# Editing a nanobody against a Prasinovirus STAS domain-containing protein

Target sequence: MTPTQVGIKLNDTTSASELDSFFTQVWSQDKRVNIVLDATDCRRISLRRILSMKGVLDEHRHSSNKYIDHTVVLVNSRFARFILRAGLAIIKTERPVYISTPT

Starting nanobody: QVQLVETGGGLVQAGGSLRLSCAASGNISSIETMGWFRQAPGKQRELVAAIAITGTTFYADSVKGRFTISRDNTKGSVYLQMNSLKPEDTAVYYCAADEGSFSEDDFRYWGRGTQVTVSS

Modelled complex:
């Protein structure tokens, strides 16, 4: 049996505070989850923007270790995957993060 | 702004090797990604390889295992080592650089290009 899947759709205007609210709501369920971050509508993925989210991710580090089995990030291209991988080399997550592209 | 100058193109026989170099000048501290594109006659320009300021690399499937991209962040230089060249690699190769916020089709800075010709 798999943990409950919980997701959020991201776009070019998604803020750090929106991610903070999403994670806070997820922890309130008090059960183990798989996270889906759907970034397929994002046209702009930069290392600077990815790193700007580090503060939110750091604040949630303890809860992530407690509740997350794994996270899947959906992106729209192999190039977007490349940029996200470059950012994740600096942001060290507590649980596995997988990056998937549509075939 | 940023200016890019490619060198190292030329004529080579199939199975041979070439090393492309690209020198960046200007405000190079803002560059997050550098890469190489190529365009053969009658074809769309395609991304060949890219490297982030972090050292993370990307390769097109058609060149993976044969080409190696590398970068000197202090000089703002990027290099493409091309081994086991095939006639299908014949194209104009462009150095490109970007400051962030982009798709792969939308690098901000471009070089003039250098011709690579692979004969059989």
């Amino acid at each position: 049996m798999t943990p409950t899947q919980v997701g959020i759709k991201l776009n070019d205007t998604t803020s750090a505070s929106e991610l903070d609210s999403f994670f806070t709501q997820v922890w309130s369920q008090d059960k183990r989850v798989n996270i889906v971050l759907d970034a397929t509508d994002c046209r702009r993925i930069s290392l600077r923007r990815i790193l700007s989210m580090k503060g939110v991710l750091d604040e949630h580090r303890h809860s992530s270790n407690k509740y997350i089995d794994h996270t899947v990030v959906l992106v729209n291209s192999r190039f977007a995957r490349f940029i996200l991988r470059a950012g994740l080399a600096i942001i060290k997550t507590e649980r596995p993060v997988y990056i998937s592209t549509p075939t | 702004q940023v200016q890019l100058v490619e060198t190292g193109g030329g004529l080579v026989q199939a199975g041979g090797s070439l090393r492309l170099s690209c020198a960046a000048s200007g405000n190079i501290s803002s560059i997050e990604t550098m890469g190489w594109f190529r365009q053969a006659p009658g074809k769309q320009r395609e991304l060949v390889a890219a490297i982030a300021i972090t050292g993370t690399t990307f390769y097109a499937d058609s060149v993976k295992g044969r080409f190696t991209i590398s970068r000197d962040n202090t000089k703002g230089s990027v290099y493409l080592q091309m081994n086991s060249l095939k006639p299908e690699d014949t194209a104009v190769y462009y150095c490109a650089a970007d400051e962030g916020s982009f798709s792969e089709d939308d690098f901000r800075y471009w070089g003039r290009g250098t011709q690579v010709t692979v004969s059989s």

The target is a STAS domain-containing protein from an unclassified Prasinovirus. The nanobody covers a hydrophobic helical face formed by target Phe79, Phe82, Ile83, Ala86 and Ile90. Binder Glu32 and Asp61 add salt bridges to target Arg48 and Arg78, respectively.

All structures and outcomes here are computed predictions, not measurements. Each design edits the parent sequence, meaning the best binder so far. Numbering runs sequentially along each chain, without an antibody scheme.

## Asparagine, aspartate and histidine at 33, 54 and 102

Problem: What happens with asparagine in place of Thr33, aspartate in place of Thr54 and histidine in place of Phe102?

Solution: The design ranks worse. The original residues, one in each CDR loop, meet target Phe82, Ile90 and Ile83, respectively, whereas the variant cannot be placed reliably. Greater polarity may suit these hydrophobic partners poorly, but no single edit can be blamed.

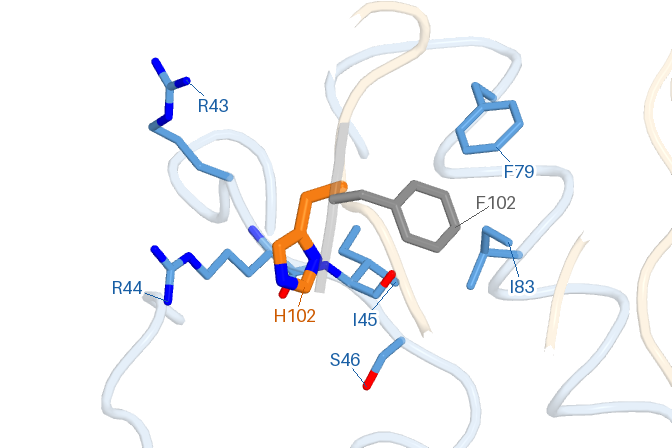
Histidine (orange) in place of Phe102 (gray), overlaid on the parent pose, with target residues (blue) including Ile45, Phe79 and Ile83. In every panel, a dashed line is a polar contact in that particular model; the description keeps to bonds found in a majority of the models.

## Asparagine in place of Glu104

Problem: How does CDR3 fare with asparagine in place of Glu104?

Solution: The edit is disfavored by the calculation. Glutamate lies against target Phe79, and with asparagine the binding geometry becomes uncertain. The lost length or the lost charge could matter.

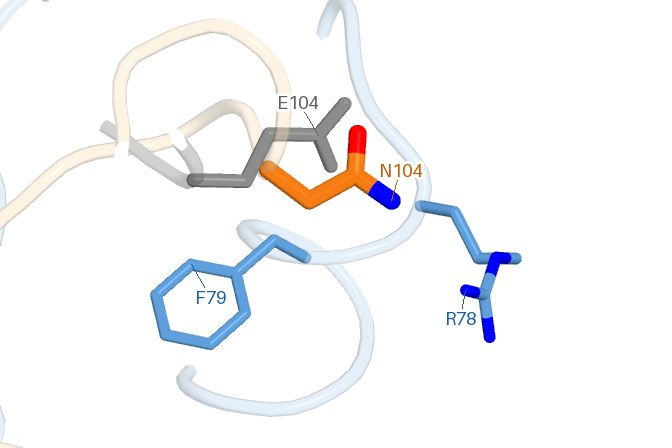
Asparagine in place of Glu104, with target Arg78 and Phe79.

## Leucine in place of Glu104

Problem: What about hydrophobic leucine in place of Glu104?

Solution: This design comes out behind in the prediction. Leucine seems a natural partner for target Phe79, yet no dependable complex emerges. Both neutral replacements rank worse, suggesting that glutamate's charge helps near this arginine-rich site, although it forms no modelled salt bridge.

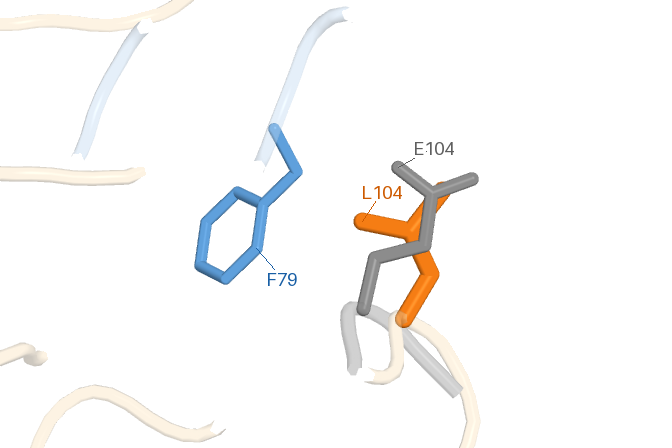
Leucine in place of Glu104, with target Phe79.

## Tryptophan in place of Thr56

Problem: What does tryptophan in place of Thr56 do in CDR2?

Solution: The nanobody is predicted to bind more weakly. Threonine rests against target Phe82 and Ala86, while the tryptophan variant has no trustworthy placement. Its double ring may be too bulky so close to the helix.

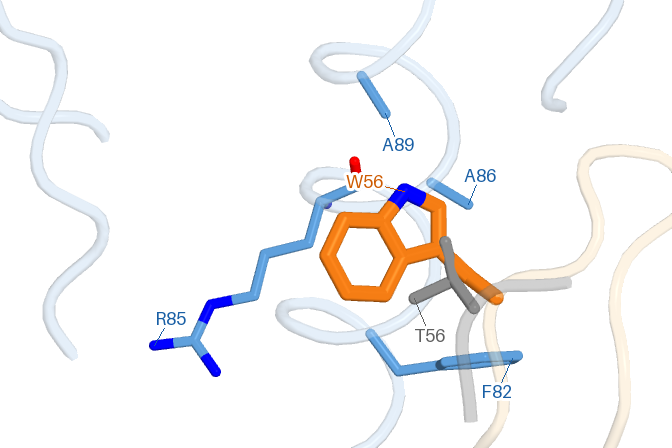
Tryptophan in place of Thr56, with target Phe82, Arg85, Ala86 and Ala89.

## Valine in place of Phe58

Problem: How does valine in place of Phe58 compare with the parent sequence?

Solution: It ranks worse. This CDR2 phenylalanine contacts target Arg78 and Phe82. Short, branched valine may not reach them, though its complex is too uncertain to confirm that.

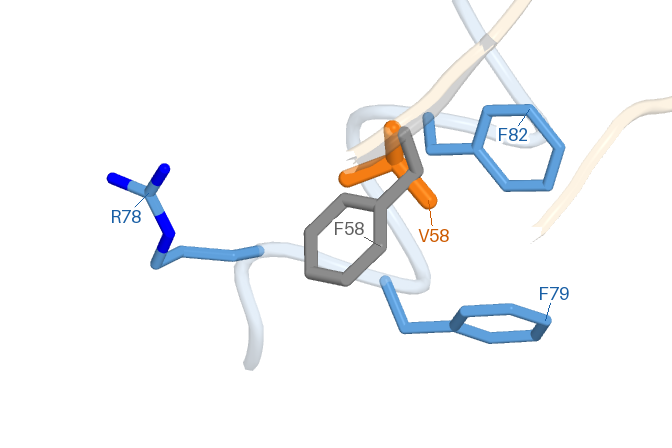
Valine in place of Phe58, overlaid on the parent pose, with target Arg78, Phe79 and Phe82.

## Tyrosine in place of Thr56

Problem: What follows from tyrosine in place of Thr56?

Solution: The calculation disfavors it. Threonine's fit against target Phe82 and Ala86 gives way to an unresolved arrangement, as with tryptophan. Limited room for a large ring would explain both results.

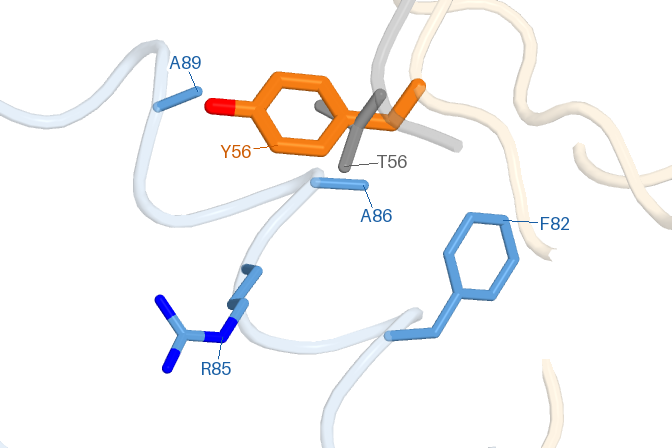
Tyrosine in place of Thr56, with target Phe82, Arg85, Ala86 and Ala89.

## Aspartate, threonine and isoleucine at 99, 101 and 103

Problem: How does CDR3 respond to aspartate in place of Glu99, threonine in place of Ser101 and isoleucine in place of Ser103?

Solution: The design ranks about level, so the parent sequence stays. Position 99 still only grazes target Arg48. Where the serines make marginal contact, Thr101 gains a backbone hydrogen bond with target Arg44, and Ile103 leans on that arginine. However, binder Leu47 and Glu104 lose target Phe79, and binder Thr56 loses target Phe82. Gains and losses may cancel.

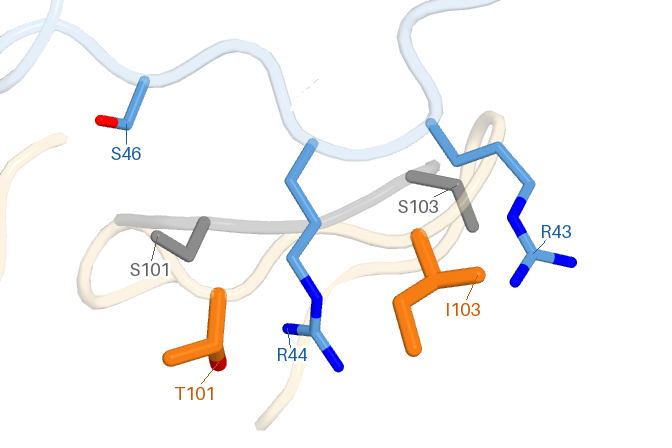
Threonine and isoleucine in place of Ser101 and Ser103, with target Arg43, Arg44 and Ser46.

## Aspartate in place of Phe102

Problem: What is the effect of aspartate in place of Phe102?

Solution: Weaker binding is predicted. Phenylalanine sits against target Ile83, and the aspartate variant finds no convincing fit. Burying a charge beside that hydrophobic side chain is probably costly.

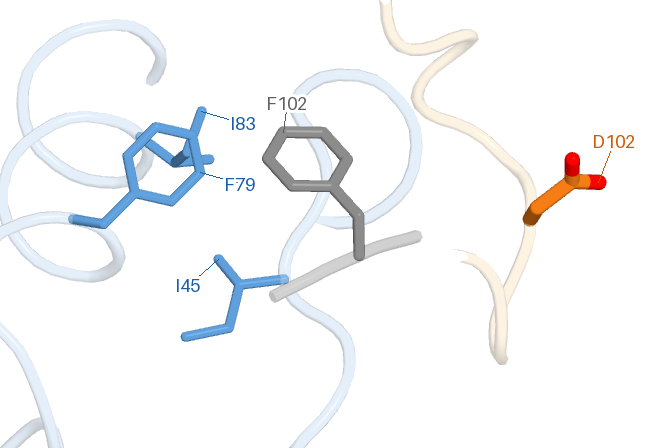
Aspartate in place of Phe102, overlaid on the parent pose, with target Ile45, Phe79 and Ile83.

## Aspartate in place of Ser103

Problem: One position along, how does aspartate in place of Ser103 fare?

Solution: The ranking is essentially unchanged, and the edit is not kept. Serine only brushes target Arg43 and Phe79, whereas aspartate forms a salt bridge with that arginine. The pairing may merely repay the cost of shedding water.

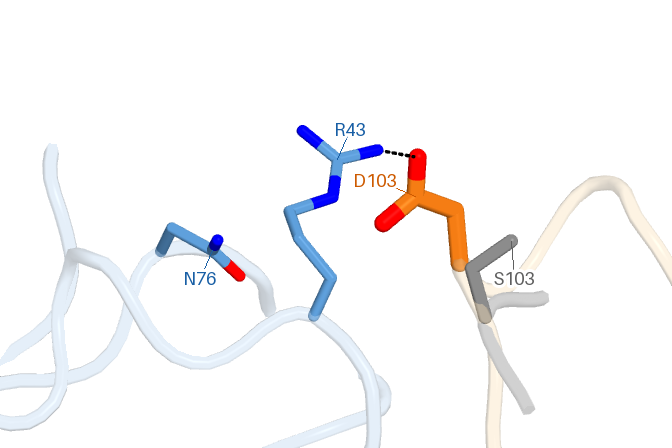
Aspartate in place of Ser103, with target Arg43 and Asn76.

## Tryptophan, isoleucine and phenylalanine at 54, 57 and 104

Problem: What comes of tryptophan in place of Thr54, isoleucine in place of Thr57 and phenylalanine in place of Glu104?

Solution: Together they come out behind in the prediction. In the parent, Thr54 meets target Ile90, Thr57 skims target Phe82 and Glu104 contacts target Phe79. The new contacts cannot be read reliably. Losing glutamate might suffice, given the earlier edits at 104, but these effects are not separated.

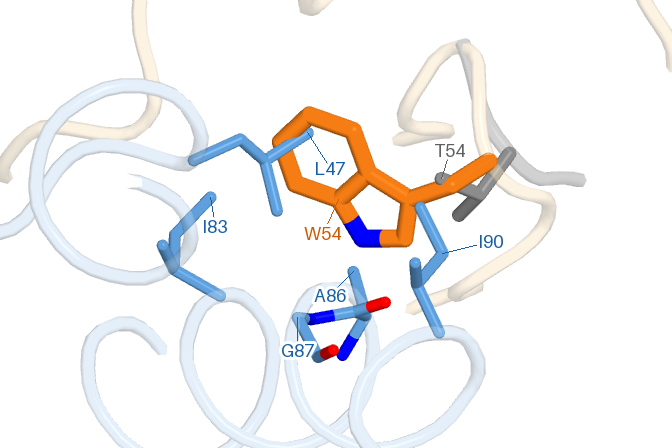
Tryptophan in place of Thr54, overlaid on the parent pose, with target residues including Leu47, Ala86 and Ile90.

## Tyrosine in place of Thr57

Problem: Where does tyrosine in place of Thr57 leave the design?

Solution: It ranks worse. This CDR2 threonine hardly reaches target Phe82, yet tyrosine leaves the binder's placement in doubt. The contacts do not explain why.

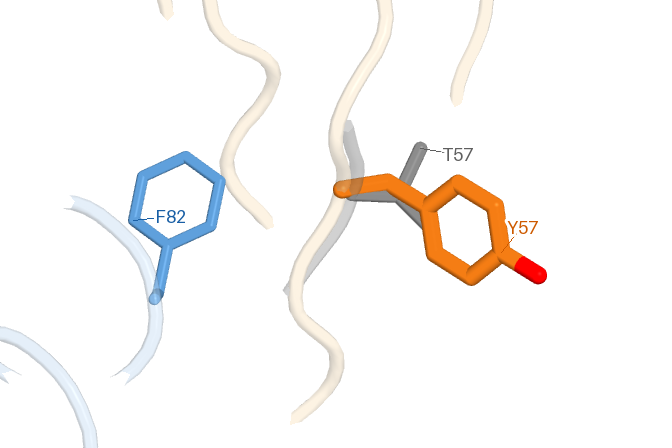
Tyrosine in place of Thr57, overlaid on the parent pose, with target Phe82.

## Leucine in place of Phe102

Problem: What is the effect of leucine in place of Phe102?

Solution: The design is predicted to bind more tightly and becomes the parent sequence. Leucine keeps phenylalanine's contact with target Ile83 and adds target Cys42, Arg43, Arg44, Ile45 and Ala80. Its backbone also hydrogen-bonds to that of target Arg43.

Nearby, binder Gly100 pairs backbones with target Ile45, while binder Asp98 and Asp106 form salt bridges with target Arg44 and Arg43, respectively. A smaller side chain that remains hydrophobic probably nestles better between helix and loop, drawing CDR3 closer.

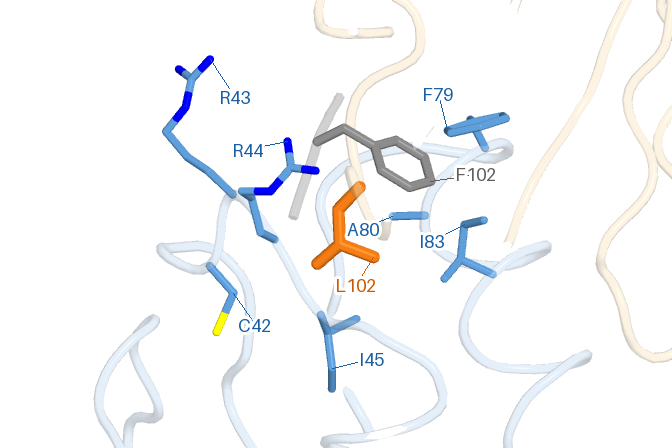
Leucine in place of Phe102, the old binder overlaid on the new pose, with target residues including Cys42, Arg43, Ile45, Ala80 and Ile83.

## Alanine in place of Thr33

Problem: How does CDR1 fare with alanine in place of Thr33?

Solution: The design ranks far worse. In the current parent, threonine touches target Phe82 and Ile83, and with alanine no reliable complex is found. Trimming the side chain may leave a gap in the middle of the interface, and the lost hydroxyl could matter too.

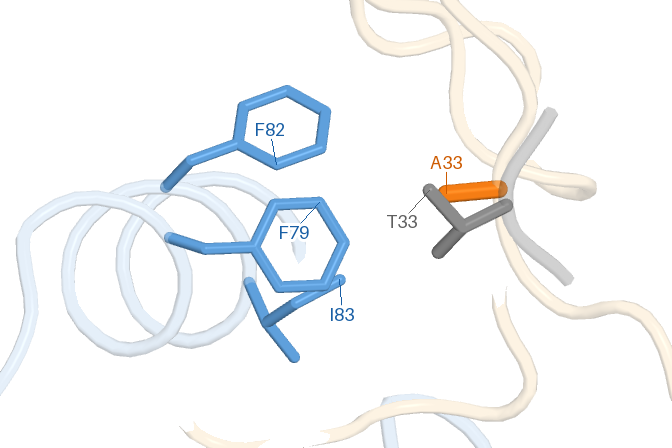
Alanine in place of Thr33, with target Phe79, Phe82 and Ile83.

## Isoleucine, tyrosine and glutamine at 56, 58 and 98

Problem: What happens with isoleucine in place of Thr56, tyrosine in place of Phe58 and glutamine in place of Asp98?

Solution: The combination is favored by the calculation, and all three edits join the parent sequence. Positions 56 and 58 keep their partners and add target Ala89 and Phe79, respectively. In CDR3, position 98 trades its salt bridge with target Arg44 for contact with target Phe79.

Binder Ser101 gains a hydrogen bond to the backbone of target Arg43, while binder Gly100 loses its bond to target Ile45 and binder Leu102 leaves target Arg44. Broader coverage of the helix may outweigh these losses, but no edit can be credited alone.

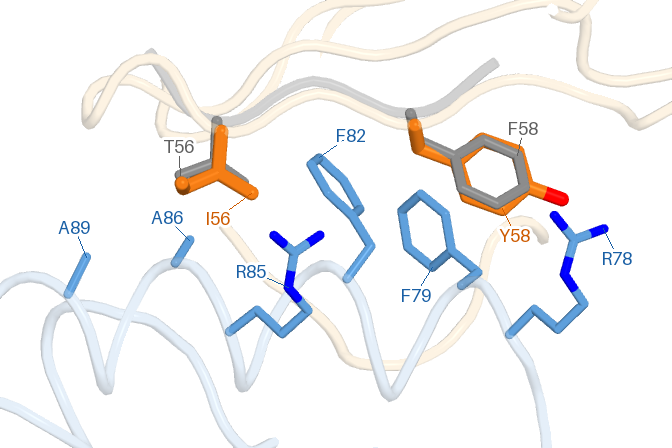
Isoleucine and tyrosine in place of Thr56 and Phe58, with target residues including Arg78, Phe79, Phe82 and Ala89.

## Aspartate in place of Ile56

Problem: What does aspartate in place of Ile56 do?

Solution: It comes out ahead in the prediction and is carried forward. Aspartate retains target Phe82 and Ala86 but loses target Ala89, so the contacts alone do not explain the gain. Its small size fits the earlier trouble with rings here, and its charge may complement nearby target Arg85, although no salt bridge is modelled.

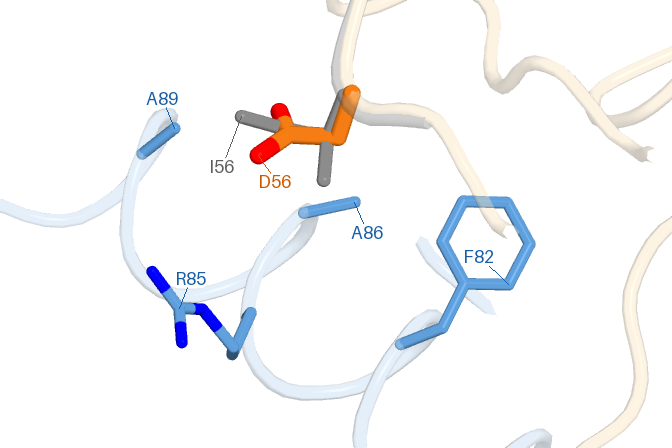
Aspartate in place of Ile56, with target Phe82, Arg85, Ala86 and Ala89.

## Glutamine in place of Tyr58

Problem: How does glutamine in place of Tyr58 compare?

Solution: The prediction is roughly a tie, so tyrosine stays. Glutamine holds target Arg78 and Phe82 but gives up target Phe79. Binder Ser103 and Asp106 settle against target Arg43, while binder Ile53 loses target Leu47. Considering valine's result in an earlier parent, reach may matter more here than an aromatic ring.

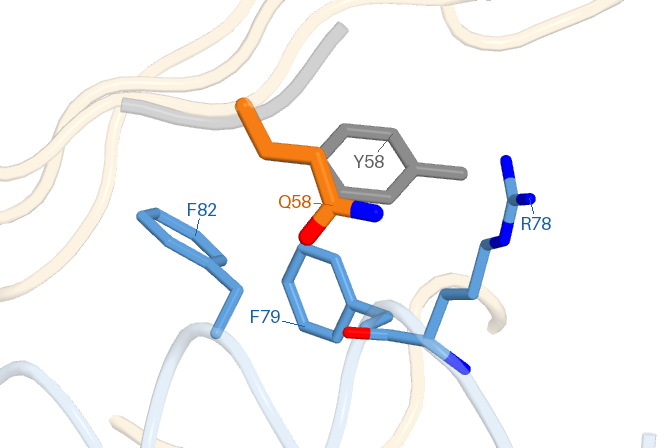
Glutamine in place of Tyr58, with target Arg78, Phe79 and Phe82.

## What this target wants from a binder

The best design carries Asp56, Tyr58, Gln98 and Leu102. It ranks far better than the start, and its interface is predicted with confidence.

Final sequence: QVQLVETGGGLVQAGGSLRLSCAASGNISSIETMGWFRQAPGKQRELVAAIAITGDTYYADSVKGRFTISRDNTKGSVYLQMNSLKPEDTAVYYCAAQEGSLSEDDFRYWGRGTQVTVSS

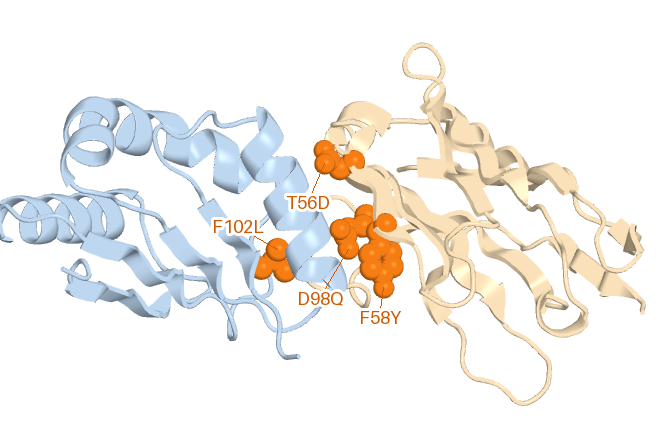
The final complex, with the target pale blue, the binder pale orange and side chains that differ from the start as orange spheres.

The predictions favor a binder that covers the hydrophobic helix while gripping the neighbouring loop. Compact, hydrophobic leucine at 102 joins these surfaces, and threonine at 33 is worth preserving against target Phe82. The calculation also prefers small, acidic aspartate at 56, a side chain with reach at 58, and glutamate at 104. Binder Leu47, Gln98 and Phe107 help surround target Phe79. Binder Glu32, Asp61 and Asp106 pair with target arginines, though their individual importance is untested.

The predictions disfavor large rings at 56, tyrosine at 57, alanine at 33, valine at 58, aspartate at 102, and asparagine or leucine at 104. An extra salt bridge, as at 103, does not by itself improve the ranking.